# Mutating a minibinder against a DUF1652 protein

A glycine begins one of the helices of our target, a DUF1652 domain-containing protein from *Pseudomonas capsici*. Lacking a side chain, it leaves room for a partner to approach the backbone, and the starting 85-residue minibinder laid part of its β-sheet over it. Every structure and outcome here comes from computation, with no affinity measured.

Target sequence: MFSRIELQHMLEKAFLPTLCNCSFTDEGYMTLELFGPQSLVPDMLVSDIQIAKIHNGRALAELVRETKREALLLKLEGQELPRQAG

Starting binder: MSIEEALEKLEEELKILKFNLYGGGGVAFKNYEVVIIPIIEKGKIKFMIIINSEKNPKGTSFIAKSIKEALEKTKKILEELLKNQ

Each trial mutated the best design so far and was judged against it. Mutated residues belong to the binder, and the residues they contact belong to the target.

## Trial 1: L21H/P38L

L21 in a loop and P38 in strand 2 both formed backbone hydrogen bonds with target K68. Changing them was predicted to be damaging, and the starting design was kept. No reliable complex emerged, but losing proline's rigidity may have disturbed the backbone that held K68.

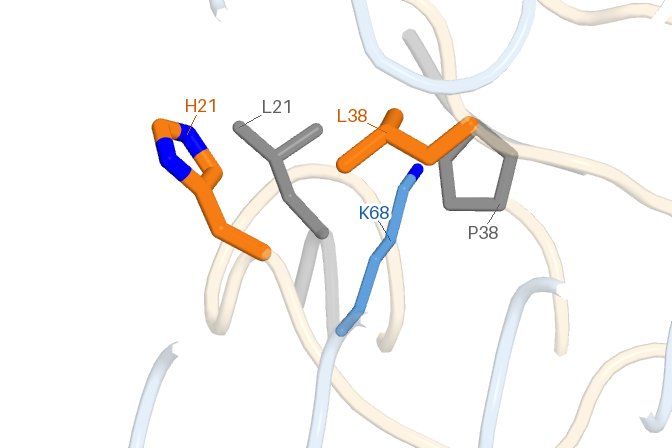
Binder mutations L21H/P38L near K68, with old side chains in gray, new ones in orange and target residues in blue. Only one of the repeated predictions is pictured each time, with dashes for its possible hydrogen bonds; the description keeps to bonds found in a majority of the models.

## Trial 2: G23A/I50T

Loop residue G23 grazed R65, while I50 in strand 3 packed against M10 and G57. The mutant was far inferior by the score, and its placement was uncertain. Small, polar threonine may have covered that nonpolar patch poorly, though G23A could have contributed.

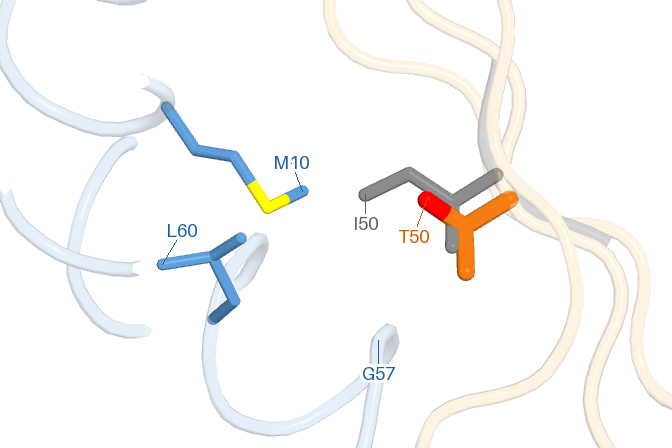
I50T with target M10, G57 and L60.

## Trial 3: Y22R/I37L

The loop's Y22 lay against K68 and L72, and I37 in strand 2 covered A14 and A61. The pair was predicted to destabilize the complex greatly, leaving no trustworthy model. Arginine could have repelled K68, or leucine could have fitted the alanines less well than β-branched isoleucine.

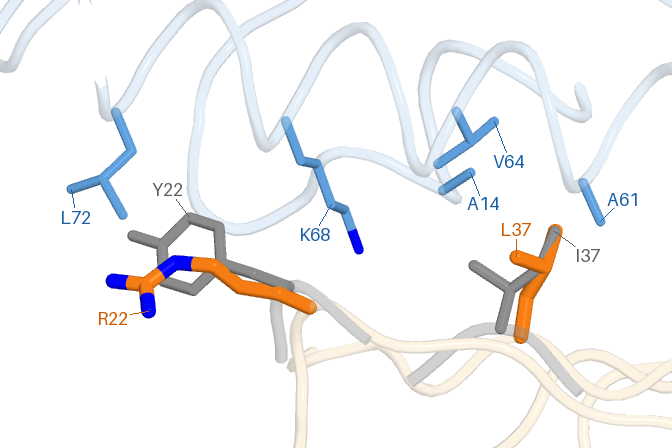
Y22R/I37L with target A14, A61, V64, K68 and L72.

## Trial 4: E33A/K58Q

E33 in strand 2 made a salt bridge with target R58. The binder's own K58, in a loop, paired with E6 and touched M1 and F2. Neutralizing both gave an inferior score. The binding mode was unresolved, but neither replacement can form a salt bridge, a plausible cost.

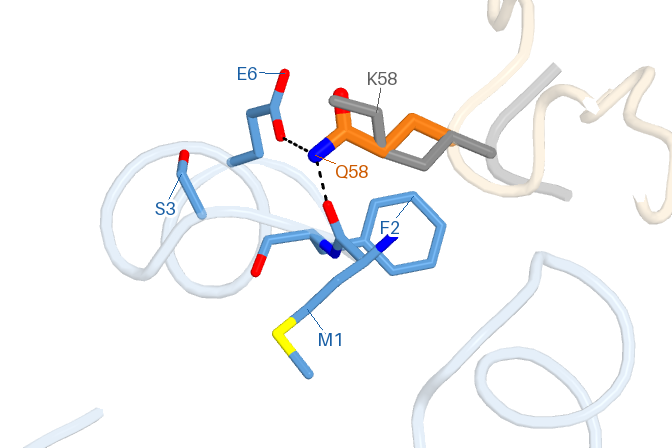
K58Q with target M1, F2, S3 and E6.

## Trial 5: V35P/P57F

V35 in strand 2 rested on G57 and R58, and the binder's loop residue P57 met N56. These mutations were predicted to be damaging, with no dependable pose to inspect. Proline lacks a backbone NH, so moving one into a strand while removing another from a loop may have distorted the binder.

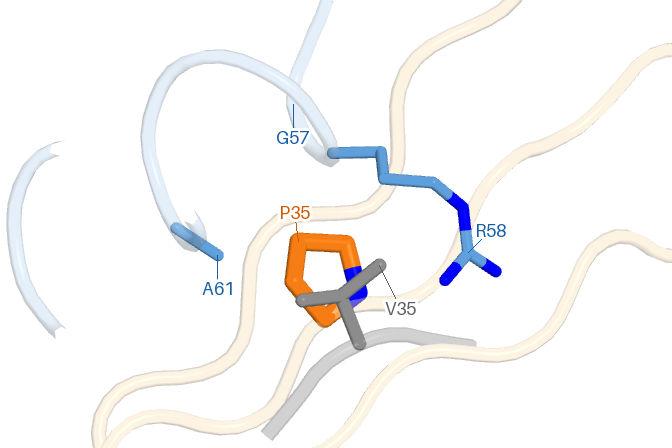
V35P with target G57, R58 and A61.

## Trial 6: Y22F/G24R

Y22 contacted K68 and L72, whereas nearby G24 only brushed R65. The variant scored as inferior and could not be positioned confidently. Arginine may have been unwelcome beside positively charged R65, although the loss of tyrosine's hydroxyl was not tested separately.

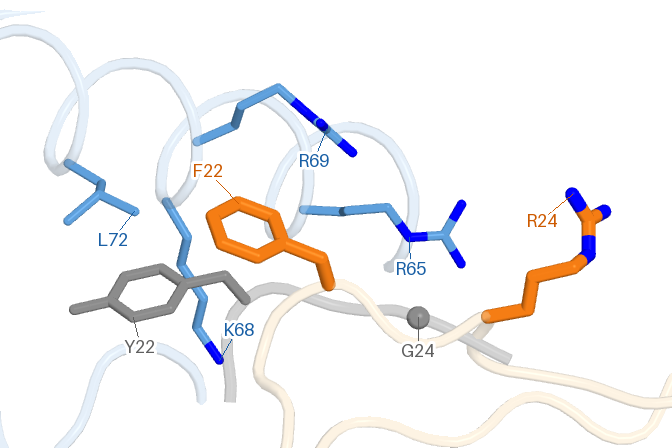
Y22F/G24R with target R65, K68, R69 and L72.

## Trial 7: E41Q/P57S

E41 in strand 2 paired its charge with K13 and packed against L16, while binder P57 touched N56. The substitutions were predicted to be severely damaging. Without a credible pose, a lost salt bridge and a looser loop both remained possible causes.

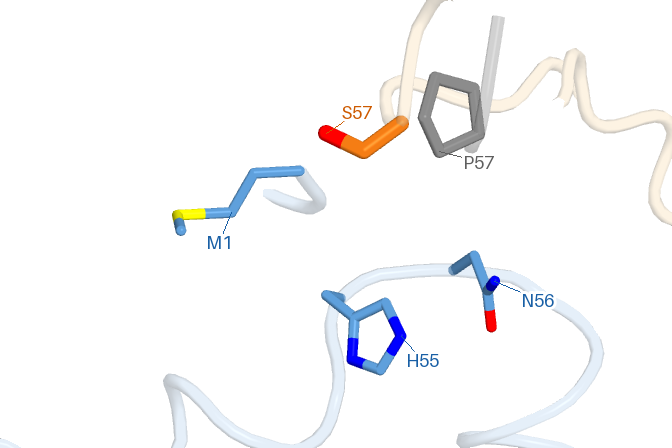
P57S with target M1, H55 and N56.

## Trial 8: M48D/I50Y

In strand 3, M48 covered M10, K13 and A14, and I50 spanned M10 and G57. This combination was predicted to destabilize the complex heavily, and its geometry was unclear. Burying aspartate in a largely nonpolar patch would be costly, and tyrosine may have been too bulky.

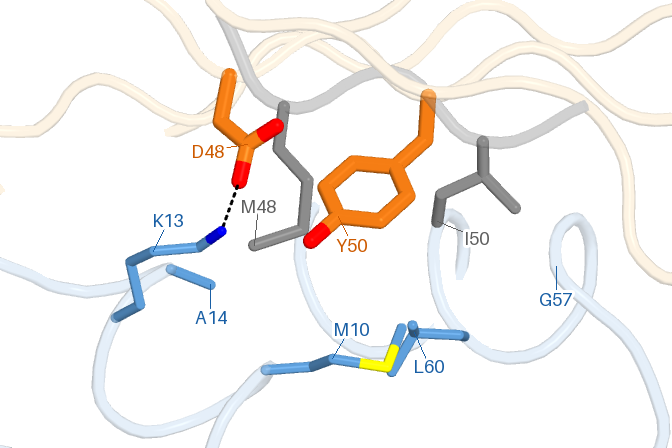
M48D/I50Y with target M10, K13, A14, G57 and L60.

## Trial 9: K58R/S61G

Binder K58 reached E6, M1 and F2, and S61 in strand 4 skimmed M10. The result was inferior by the score, again without a convincing model. Arginine preserved the charge, so its different shape, or a strand loosened by glycine, may have been responsible.

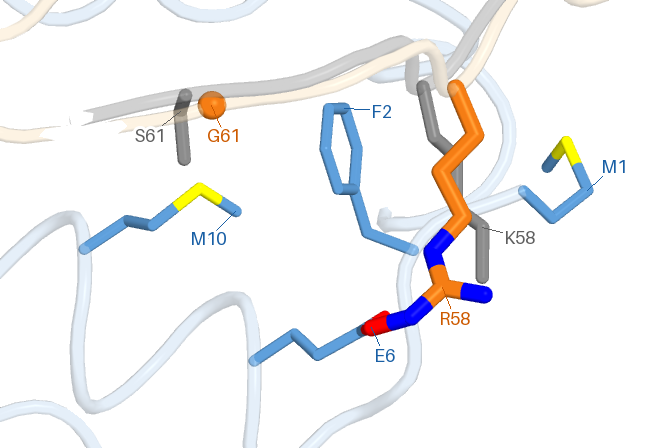
K58R/S61G with target M1, F2, E6 and M10.

## Trial 10: I37G/N52L

I37 sat over A14 and A61, and N52 in strand 3 hydrogen-bonded to the backbone of G57. Replacing them was predicted to be highly damaging. The complex was too uncertain to read, but glycine would leave a hole, and leucine's side chain cannot form hydrogen bonds.

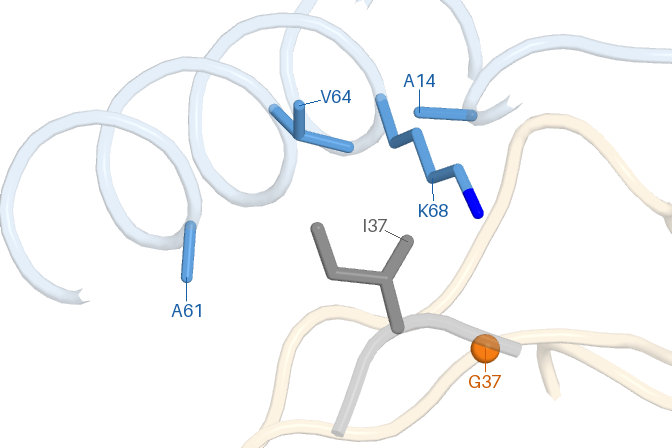
I37G with target A14, A61, V64 and K68.

## Trial 11: I39V/E41G

Along strand 2, I39 packed against A14, and E41 engaged K13 and L16. Shortening both was predicted to destabilize the complex. No firm pose was found, though reduced packing and the missing negative charge could explain the decline.

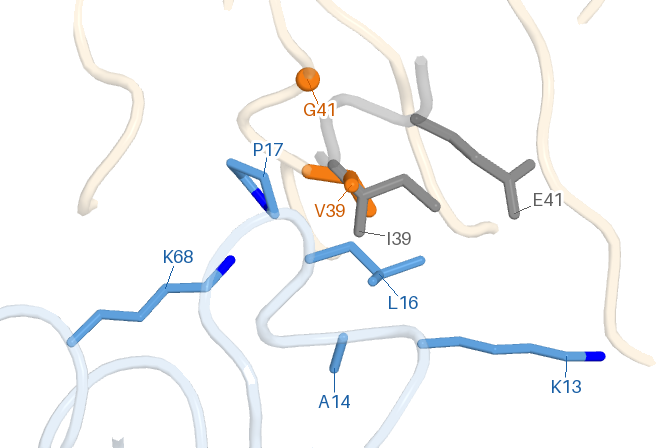
I39V/E41G with target K13, A14, L16, P17 and K68.

## Trial 12: G24V/I40V

G24 made only glancing contact with R65. I40 in strand 2 touched P17 and shared a backbone-to-backbone hydrogen bond with L16. The pair was predicted to be strongly advantageous and became the best design so far.

V24 now packed against A61 and R65, and V40 retained the isoleucine's contacts, although I37 lost touch with A14. Filling the space beside the target helix with a small nonpolar group probably helped, but neither mutation was tested alone.

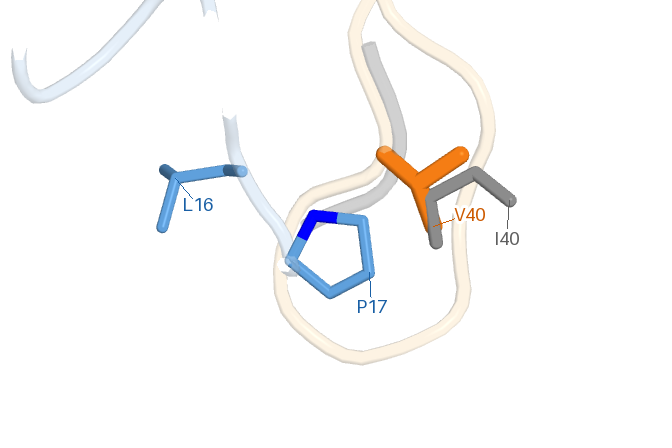
I40V with target L16 and P17.

## Trial 13: E33Q/I63H

E33 supplied the salt bridge to target R58, and I63 in strand 4 leaned on K13. The mutant was far inferior to the design carrying G24V/I40V and lacked a reliable pose. As with E33A, removing the negative charge was a suspect, although histidine might also have suited K13 poorly.

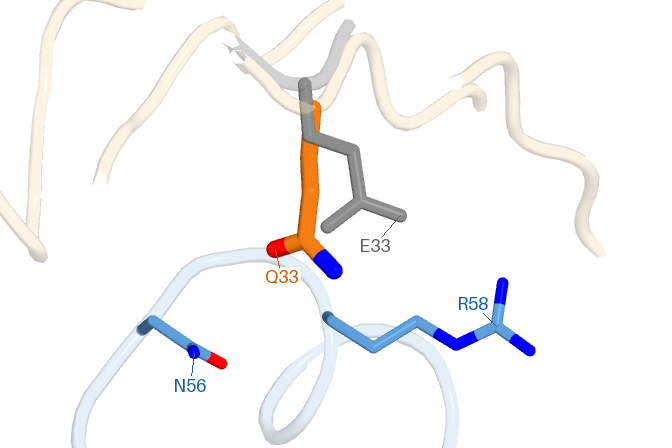
E33Q with target N56 and R58.

## Trial 14: N52H/I63E

N52 bonded to the G57 backbone, while I63 packed against K13. These changes were predicted to be tolerated, with essentially no gain, and were not retained.

H52 packed against N56 and G57 without the old hydrogen bond, and E63 formed a salt bridge with K13. Binder P57 gained a backbone hydrogen bond to G57, while V35 lost contact with that glycine. Gains and losses may have cancelled.

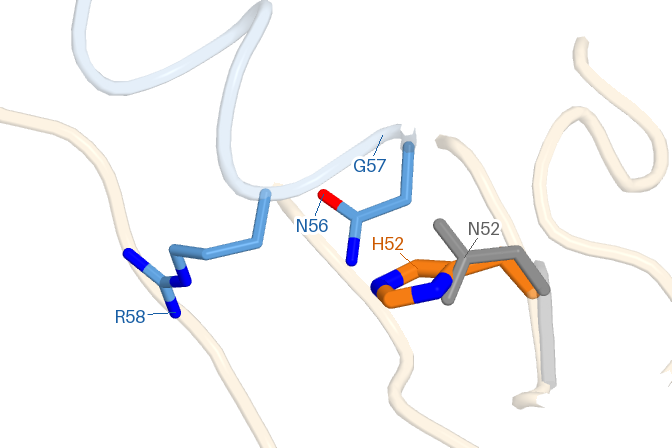
N52H with target N56, G57 and R58.

## Trial 15: V24T/N52E

V24 lay against A61 and R65, and N52 held the G57 backbone. Mutating both was predicted to destabilize the complex sharply, so the best design so far stood.

T24 kept valine's partners. E52 packed against N56 and G57 and hydrogen-bonded to the backbone of G57 and R58, while E33 lost its packing on R58. These contacts did not clearly explain the drop, though partly burying a hydroxyl or a charge may have been costly.

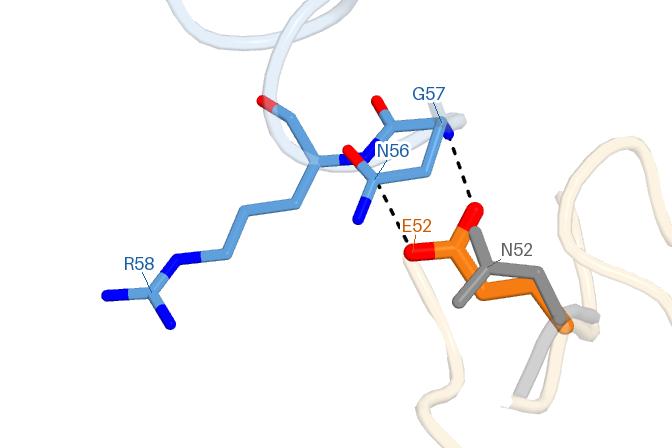
N52E with target N56, G57 and R58.

## Trial 16: G23L/V35F

G23 scarcely reached R65, and V35 rested on G57. The new variant was superior by the score, and both mutations were carried forward.

L23 only grazed K68, but F35 spread across G57, R58 and A61. V24 shifted from A61 to V64 and gained a backbone hydrogen bond to R65, while I37 traded A61 for A14. The ring may have filled the room above the glycine, although its effect was not separated from that of L23.

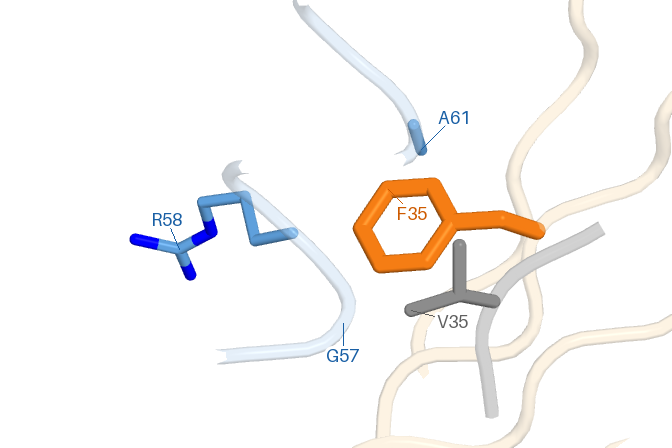
V35F with target G57, R58 and A61.

## Trial 17: Y22E/I45V

Y22 now packed only against L72, and I45 in strand 3 had no persistent target contact. The pair was predicted to be tolerated but offered no advantage, and was set aside.

E22 still touched L72, and V45 stayed clear of the target. An aromatic ring thus seemed dispensable here, and glutamate may have suited the surroundings of K68 better than arginine had.

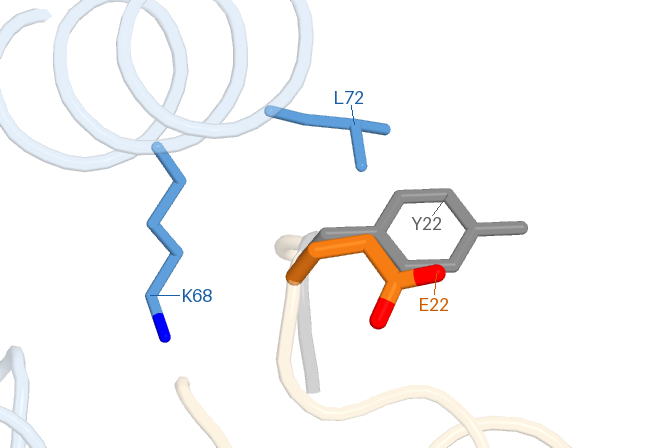
Y22E with target K68 and L72.

## Trial 18: E33L/N52Q

E33 maintained its salt bridge to target R58, and N52 both touched G57 and bonded to its backbone. The replacements were predicted to be damaging and were discarded.

L33 barely reached R58. Q52 packed against N56 and hydrogen-bonded to the backbone of G57 and R58, while V24 lost its bond to R65 and I50 left G57. The missing salt bridge was a likely cost, consistent with the other E33 variants, though each included a second mutation.

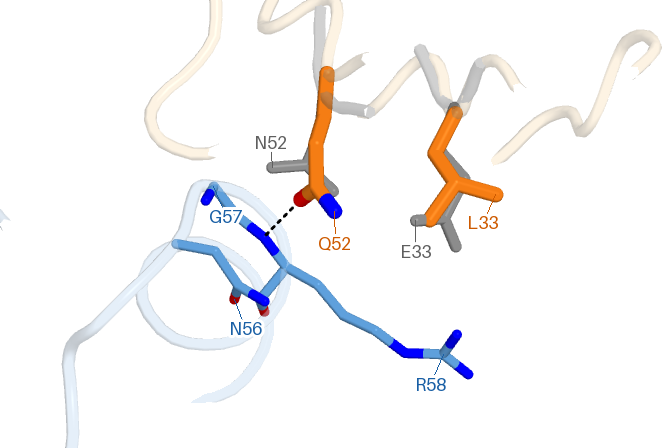
E33L/N52Q with target N56, G57 and R58.

## What the target wants

The best design overall came from trial 16 and carried G23L/G24V/V35F/I40V. It was far superior to the start by the score, with a confidently predicted interface.

Final binder: MSIEEALEKLEEELKILKFNLYLVGGVAFKNYEVFIIPIVEKGKIKFMIIINSEKNPKGTSFIAKSIKEALEKTKKILEELLKNQ

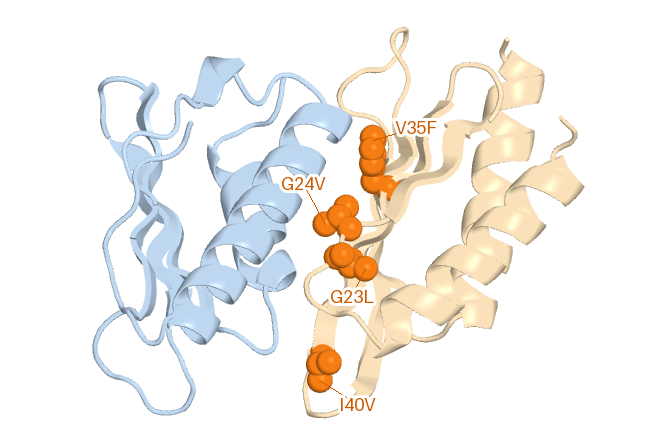
The final complex, with the target in pale blue, the binder in pale orange and side chains that differ from the start as orange spheres.

Because mutations came in pairs, preferences at individual positions are inferences. The predictions favor a nonpolar center: binder I37, I39, M48 and I50 over target M10, A14, L60 and V64, an aromatic F35 above G57 and A61, and a small hydrophobic V24 against V64 and R65.

Around that center, they favor complementary charges, with binder E33 facing target R58, E41 facing K13, and K58 facing E6. Backbone hydrogen bonds complete the modelled interface, linking binder L21 and P38 to K68, V40 to L16, and P57 to G57. Asparagine suited binder position 52, with histidine tolerated alongside I63E.

The predictions argue against cavities or polar groups in the center, proline at binder position 35, neutralized salt bridges, and added positive charge near target R65 and K68.